A nanobody against a Salmonella leucine-rich repeat protein

An arginine stands out at this site, reaching from a loop beside strands rich in valine, leucine and phenylalanine. It belongs to the target, a leucine-rich repeat domain-containing protein from Salmonella enterica, and the binder is a nanobody of 120 residues. Every structure and outcome here is a model's prediction, plausible but never measured.

The target sequence is: MFDLIKHLNENDIEHTVSDLGNITVTGNLDLRHVSGVDALPDNLTVVGALNLSYTSITNLPDNLTFSSLDLRDTSITNLPDNLTVGEVVFLSRSSTITIPDNFSGTTVFLDA

The starting nanobody is: QVQLQESGGGSVQAGGSLRLSCVASGSISRIYQMDWYRQAPGKQRELVAGITRRGRTLYGDFVKGRFTISRDNAKNTVYLQMDSLKPEDTAVYYCAAVVIGEGRPLRPYWGHGTQVTVSS

Here is the predicted structure of the unmutated complex.
């Protein structure tokens, strides 16, 4: 299972951890080239851009917050209905991902 | 750092045609893809058409061959030719540019939109 805290510490990625153990990454979080990214913790906040493209992740965590999210070339099939979206989710043109009715962001399709 | 200006919107009878234009200016060398989106009142913004720098196109499912996206690289302009217009096509149409930089996140830029109204 992917250890996000270990990754953040080893790469000097600025973050805070609340008393309840919730992680906030204060800038961008680029996981595209990171092996073994199969899950992320619930209640994760990424203030900037979260890049999950080309990862093995199959489910997004509950209560995920981000400005932008890159999901190109992942096995995600559904966006949870409890996302906090600042701007945009990027998807592959071929994506069949189910978008919830209450989705507040914009989806942008890219031809990889 | 990228500015987009749409033009060509207006009112037309059902079955008619319009041609939208979007001119990009500013830091345009890093634009990977330019798109048209639309938003009708009470609806989510949806993809109409997109074109990459290499000329690959994509279309929203509702287009069904009625619209054609094209580009003029010398003018930094993309066009949306809209034929066989229906009242359901009434919306504000937005130009978008997706910028890619080495080591930087993807970033969309949006125009201010141009109104298209199709009367029955």
């Amino acid at each position: 299972m992917f250890d996000l805290i270990k990754h953040l510490n080893e790469n000097d990625i600025e973050h805070t951890v609340s008393d309840l153990g919730n992680i906030t990454v204060t800038g961008n979080l680029d996981l595209r080239h990171v092996s073994g990214v199969d899950a992320l913790p619930d209640n994760l906040t990424v203030v900037g851009a979260l890049n999950l493209s080309y990862t093995s992740i199959t489910n997004l965590p509950d209560n995920l917050t981000f400005s932008s999210l890159d999901l190109r070339d992942t096995s995600i099939t559904n966006l949870p209905d409890n996302l906090t979206v600042g701007e945009v989710v990027f998807l592959s043109r071929s994506s069949t991902i189910t978008i919830p009715d209450n989705f507040s962001g914009t989806t942008v399709f890219l031809d990889a | 750092q990228v500015q987009l200006q749409e033009s060509g919107g207006g009112s037309v009878q059902a079955g008619g045609s319009l041609r939208l234009s979007c001119v990009a200016s500013g830091s345009i060398s890093r634009i990977y893809q330019m798109d048209w989106y639309r938003q009708a009142p009470g609806k989510q913004r949806e993809l109409v058409a997109g074109i990459t720098r290499r000329g690959r196109t994509l279309y929203g499912d509702f287009v069904k061959g009625r619209f054609t996206i094209s580009r003029d690289n010398a003018k930094n302009t993309v066009y949306l030719q809209m034929d066989s217009l229906k009242p359901e096509d009434t919306a504000v149409y937005y130009c978008a540019a997706v910028v890619i930089g080495e080591g930087r996140p993807l970033r969309p830029y949006w125009g201010h939109g141009t109104q298209v109204t199709v009367s029955s």

Numbering runs sequentially along each chain and follows no antibody scheme. The arginine is the target's Arg93, and the binder's Leu58 rests against it. In the starting design, the binder's CDR1 and CDR2 loops meet the target's tail, Phe109 to Asp111, while CDR3 covers the target's Ala49, Val88 and Phe90. Framework residues reach the target's Phe103, Thr106 and Val108. Each step makes one or more swaps in the current lead, the best design so far, and is judged against it.

The predicted binding outcome for p.Asp35Met + p.Leu58Ser + p.Leu106Trp, compared with the starting design, is a large loss. The binder's Asp35 only grazes the target, but its Leu58 lies against the target's Arg93, and its Leu106 against the target's Phe90. The variant has no reliable placement. Shrinking one leucine and enlarging the other could each spoil the fit, but the swaps cannot be judged separately.

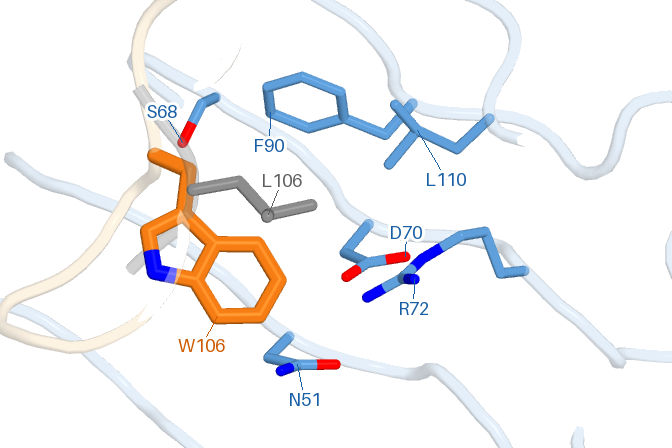
The p.Leu106Trp swap is laid onto the earlier pose near the target's Arg72, Phe90 and Leu110, with the old side chain gray, the new one orange and target residues blue. Each close-up shows one of several predicted models, with close polar atoms joined by dashes; the text counts only contacts that most of the models share.

The flag on p.Thr52Ser is a predicted affinity gain. In CDR2, threonine sits against the target's Asp111; serine keeps that contact and adds a hydrogen bond. Shedding a methyl group probably lets the hydroxyl turn toward the acid. This variant becomes the current lead.

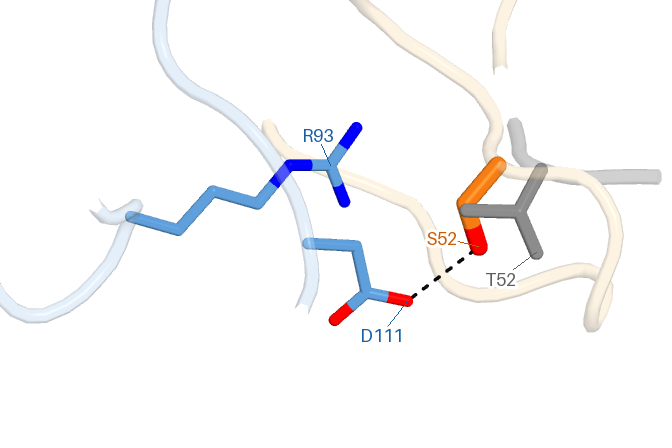
The p.Thr52Ser swap is shown with the target's Arg93 and Asp111.

What p.Tyr32Lys + p.Arg107Gly + p.Pro108Leu does to predicted binding is strengthen it. In CDR1, Tyr32 lies against the target's Leu110 and Asp111 and hydrogen bonds to the tail's backbone. Lysine gives that up and brings a like charge near the target's Arg72, while the binder's Gln33 and Ser52 lose some contact with Asp111. In CDR3, position 107 skims the target's Phe90 either way, and Leu108 trades proline's contacts with the target's Glu87 and Phe90 for the target's Val108, keeping Val88. Leucine between valines is a plausible benefit, but no swap can take the credit alone. All three carry forward.

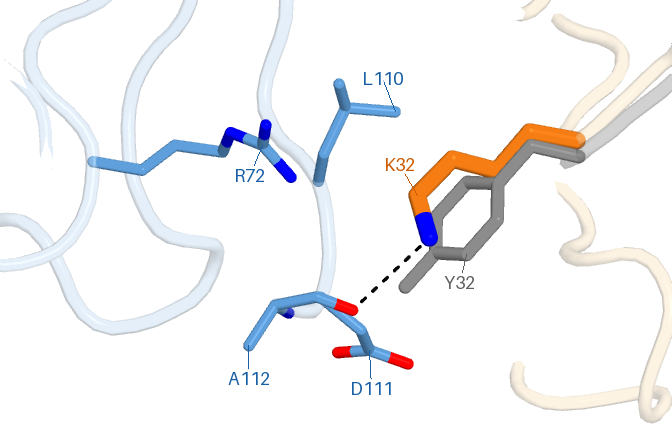
The p.Tyr32Lys swap is shown with the target's Arg72, Leu110, Asp111 and Ala112.

For p.Gln33Arg, the computed outcome against the current lead is a large loss. Arginine keeps this CDR1 position's hydrogen bond to the backbone of the target's Phe109 but loses glutamine's contact with the target's Leu110. The binder's Tyr37 and Thr57 also lose hydrogen bonds to the target, suggesting that the misfit shifts the wider interface.

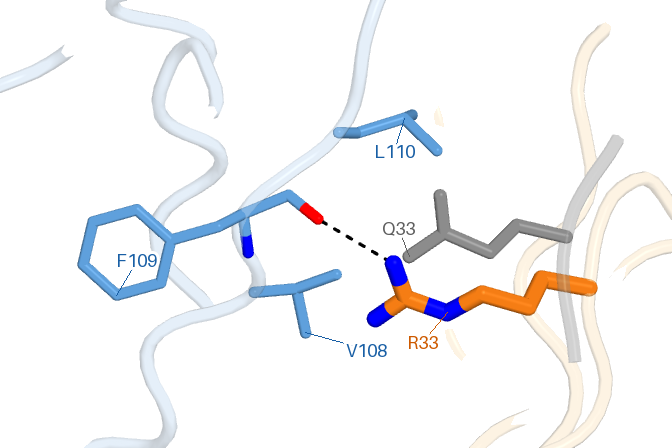
The p.Gln33Arg swap is shown with the target's Val108, Phe109 and Leu110.

The swap p.Leu108Glu is flagged for a steep predicted drop in affinity. The binder's leucine nestles against the target's Val88 and Val108, and with glutamate the model cannot settle on a complex. Burying a charge against valines, which cannot replace its bonds to water, is the likely cost.

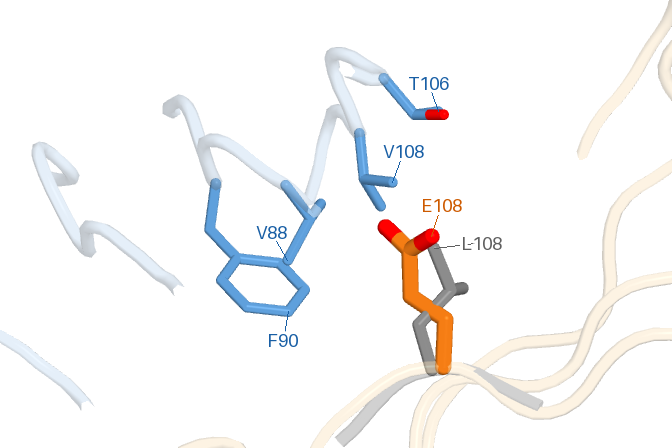
The p.Leu108Glu swap is laid onto the earlier pose near the target's Val88, Phe90 and Val108.

What p.Gln33Val does to modelled binding is weaken it sharply. No dependable pose emerges. Valine is short and has no amide, so it presumably cannot match glutamine in both bonding to the target's Phe109 backbone and reaching the target's Leu110.

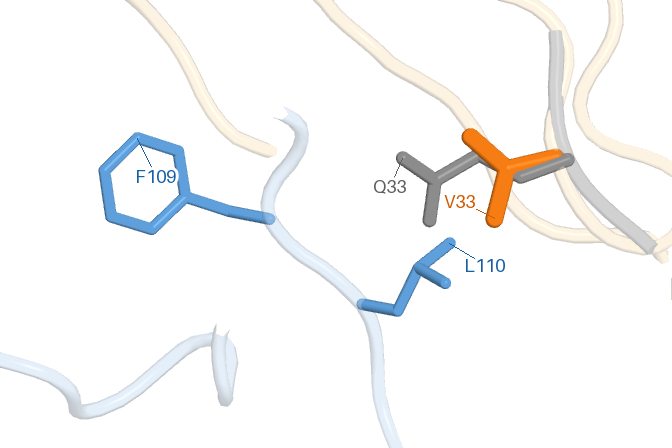
The p.Gln33Val swap is laid onto the earlier pose beside the target's Phe109 and Leu110.

The predicted outcome for p.Arg56Gly, set against the current lead, is a gain. This CDR2 arginine forms a salt bridge with the target's Asp111 but also sits close to the positive charge of the target's Arg93. Glycine removes both interactions and accepts a hydrogen bond from Arg93 through its backbone, while the binder's Lys32 gains contact with the target's Leu110. Relieving the repulsion and gaining that bond apparently outweigh the salt bridge. This is the new lead.

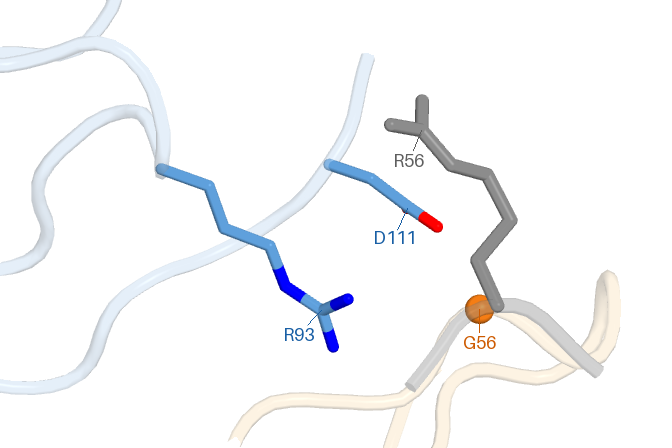
The p.Arg56Gly swap is shown with the target's Arg93 and Asp111.

The flag on p.Ile51Lys + p.Leu58Gly + p.Leu106Ser is a large predicted affinity loss. The binder's Ile51 just brushes the target's Arg93, its Leu58 covers the target's Arg93 and Phe109, and its Leu106 meets the target's Phe90. The variant's placement is uncertain. Stripping away both leucines plausibly removes needed nonpolar surface, though the added lysine may share the blame.

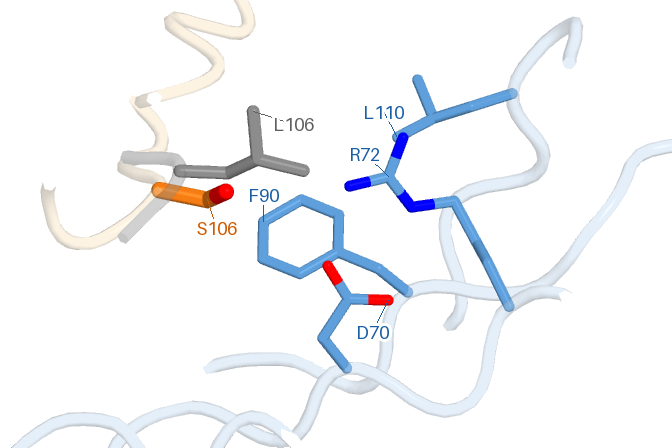
The p.Leu106Ser swap is shown with the target's Asp70, Arg72, Phe90 and Leu110.

The swap p.Gly50Asn is expected to weaken binding. Glycine, in CDR2, hardly meets the target, whereas asparagine hydrogen bonds to the target's Arg93 and Phe109 backbone. Yet the binder's Gly56 and Leu58 both lose their hold on Arg93. A side chain here seems to displace that arginine from a better arrangement, so new hydrogen bonds need not be a net benefit.

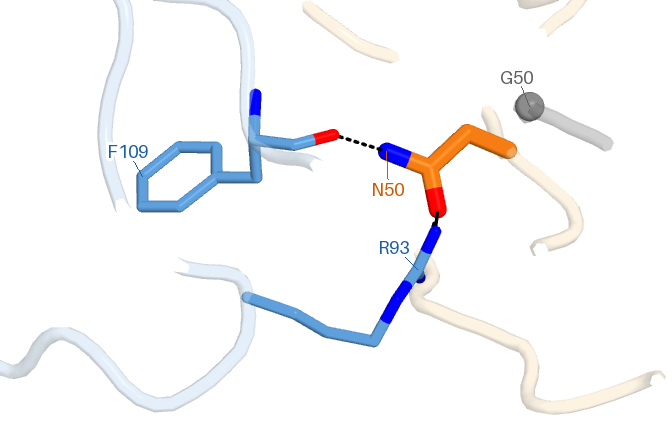
The p.Gly50Asn swap is shown with the target's Arg93 and Phe109.

The computed binding outcome for p.Ile100Thr is a wash. Neither residue at this CDR3 position keeps steady contact with the target, which probably explains the indifference. The current lead retains isoleucine.

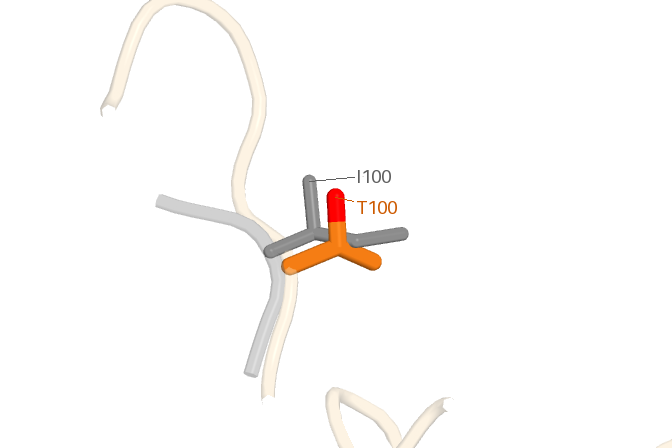
The p.Ile100Thr swap is shown, with no target residue near enough to draw.

The combination p.Gln33Tyr + p.Thr57Gly + p.Leu106Gln is flagged for a major predicted fall in affinity. In the current lead, Gln33 hydrogen bonds to the target's Arg93 as well as engaging Phe109 and Leu110. The binder's Thr57 only grazes Arg93, and its Leu106 meets the target's Phe90. The model cannot place the variant convincingly. Earlier results make position 33 a suspect, though a polar residue against Phe90 could also hurt.

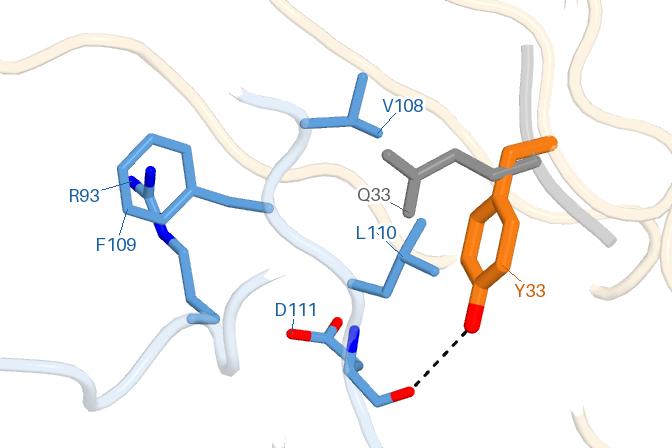
The p.Gln33Tyr swap is shown with the target's Arg93, Phe109, Leu110 and Asp111.

What p.Leu106His does to predicted binding is weaken it. Histidine still lies against the target's Phe90, so the contacts alone do not explain the result. A flat, more polar ring may suit this spot less well than leucine's branched hydrocarbon.

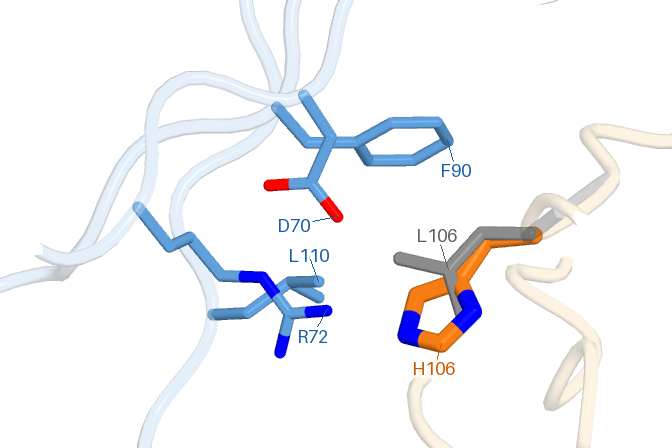
The p.Leu106His swap is shown with the target's Asp70, Arg72, Phe90 and Leu110.

For p.Ile51Lys + p.Ser52Tyr + p.Arg54Lys, all in CDR2, the modelled outcome is a large loss. Lys51 makes no lasting contact. Tyr52 spreads over the target's Arg93, Leu110 and Asp111 and bonds to the Phe109 backbone, but forfeits serine's hydrogen bond to Asp111. Lys54 loses arginine's bond to the target's Ala112 backbone. The binder's Gln33 and Gly56 also let go of Arg93. Crowding by tyrosine is a reasonable guess, although no swap is isolated.

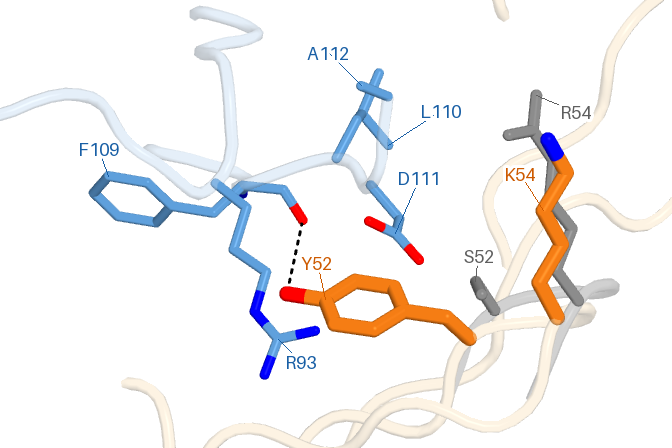
The p.Ser52Tyr and p.Arg54Lys swaps are shown with the target's Arg93, Phe109, Asp111 and Ala112.

The flag on p.Gln33Tyr + p.Thr57Leu + p.Leu106Ile is a severe predicted affinity loss. The model finds no trustworthy arrangement. The binder's Thr57 has little contact to lose, and isoleucine preserves the nonpolar character facing the target's Phe90. Suspicion therefore falls mainly on replacing Gln33 and its hydrogen bonds, without clearing the other swaps.

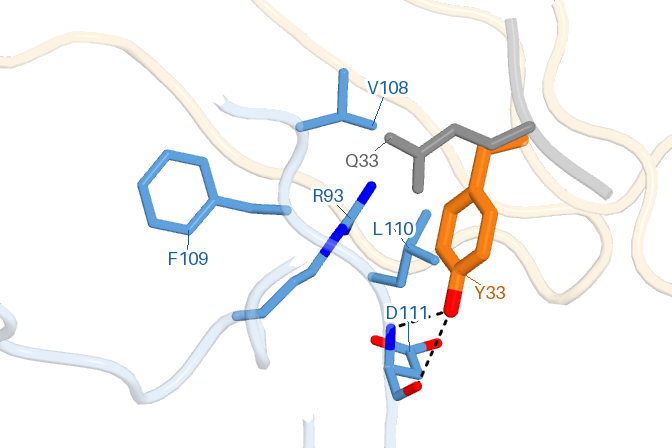
The p.Gln33Tyr swap is shown with the target's Arg93, Val108, Phe109 and Leu110.

The swap p.Gln33Met is predicted to weaken binding greatly. Again the complex is unresolved. Methionine is close to glutamine in size but lacks the amide that bonds to the target's Arg93 and Phe109 backbone. Together with the arginine and valine results, this suggests that the position needs both glutamine's reach and its neutral polar tip.

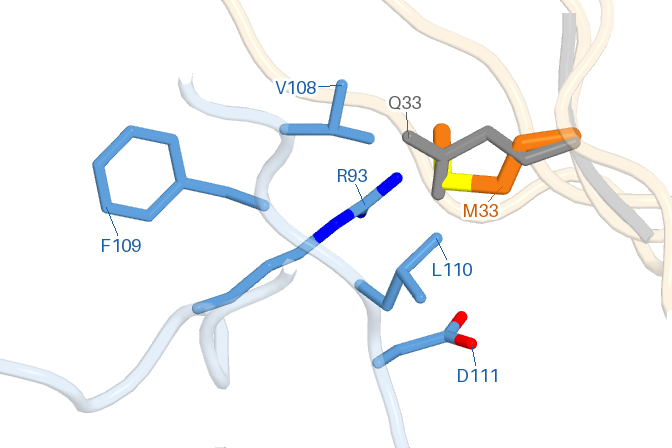
The p.Gln33Met swap is laid onto the earlier pose near the target's Arg93, Phe109 and Leu110.

The predicted outcome for p.Gly50Tyr, relative to the current lead, is a large loss. Where glycine leaves room, tyrosine presses against the target's Arg93 and hydrogen bonds to it, while the binder's Gln33 and Gly56 lose their own bonds to that arginine. As with asparagine, filling the space appears to disrupt better contacts, and the bulkier residue costs more.

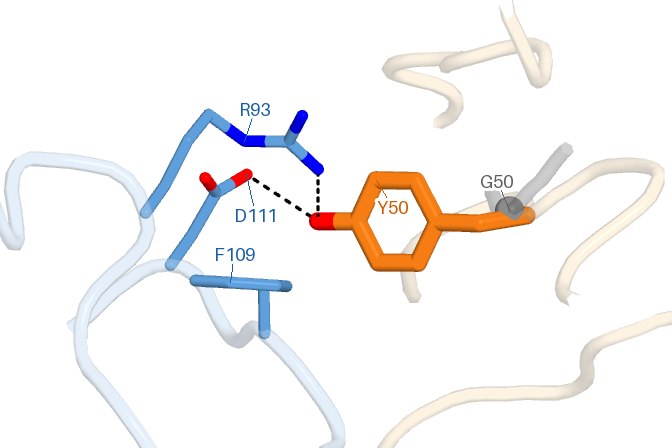
The p.Gly50Tyr swap is shown with the target's Arg93, Phe109 and Asp111.

The best design overall carries p.Tyr32Lys + p.Thr52Ser + p.Arg56Gly + p.Arg107Gly + p.Pro108Leu. It is predicted to bind far better than the starting nanobody, with a confidently modelled interface.

Its sequence is: QVQLQESGGGSVQAGGSLRLSCVASGSISRIKQMDWYRQAPGKQRELVAGISRRGGTLYGDFVKGRFTISRDNAKNTVYLQMDSLKPEDTAVYYCAAVVIGEGRPLGLYWGHGTQVTVSS

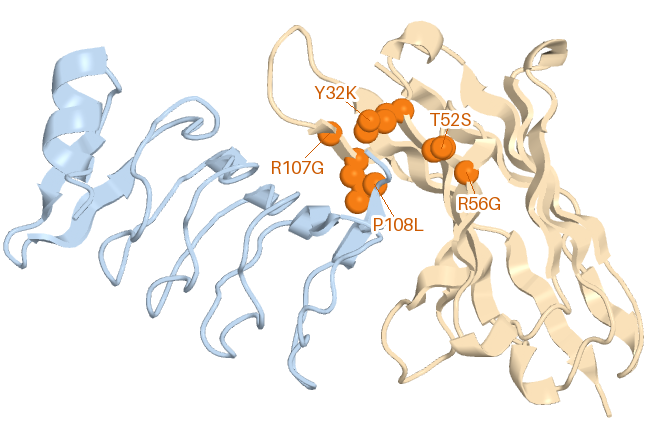
The whole final complex shows the target in pale blue and the binder in pale orange, with side chains that differ from the start as orange spheres.

Around the target's Arg93 and tail, the predictions favor precise polar contacts with room to form. That means glutamine at binder position 33, serine at 52 for the target's Asp111, glycine at 50 and 56, and probably leucine at 58 and arginine at 54. Over the strands they favor nonpolar side chains: leucine at binder position 106 for the target's Phe90, and at 108 for the target's Val88 and Val108. The binder's Tyr37, Gln44, Val98, Pro105 and Trp110 also support the interface, though none is varied here. The predictions argue against replacing Gln33, adding a side chain at 50, placing positive charge at 56 beside Arg93, and bringing polar or charged groups onto the hydrophobic patch.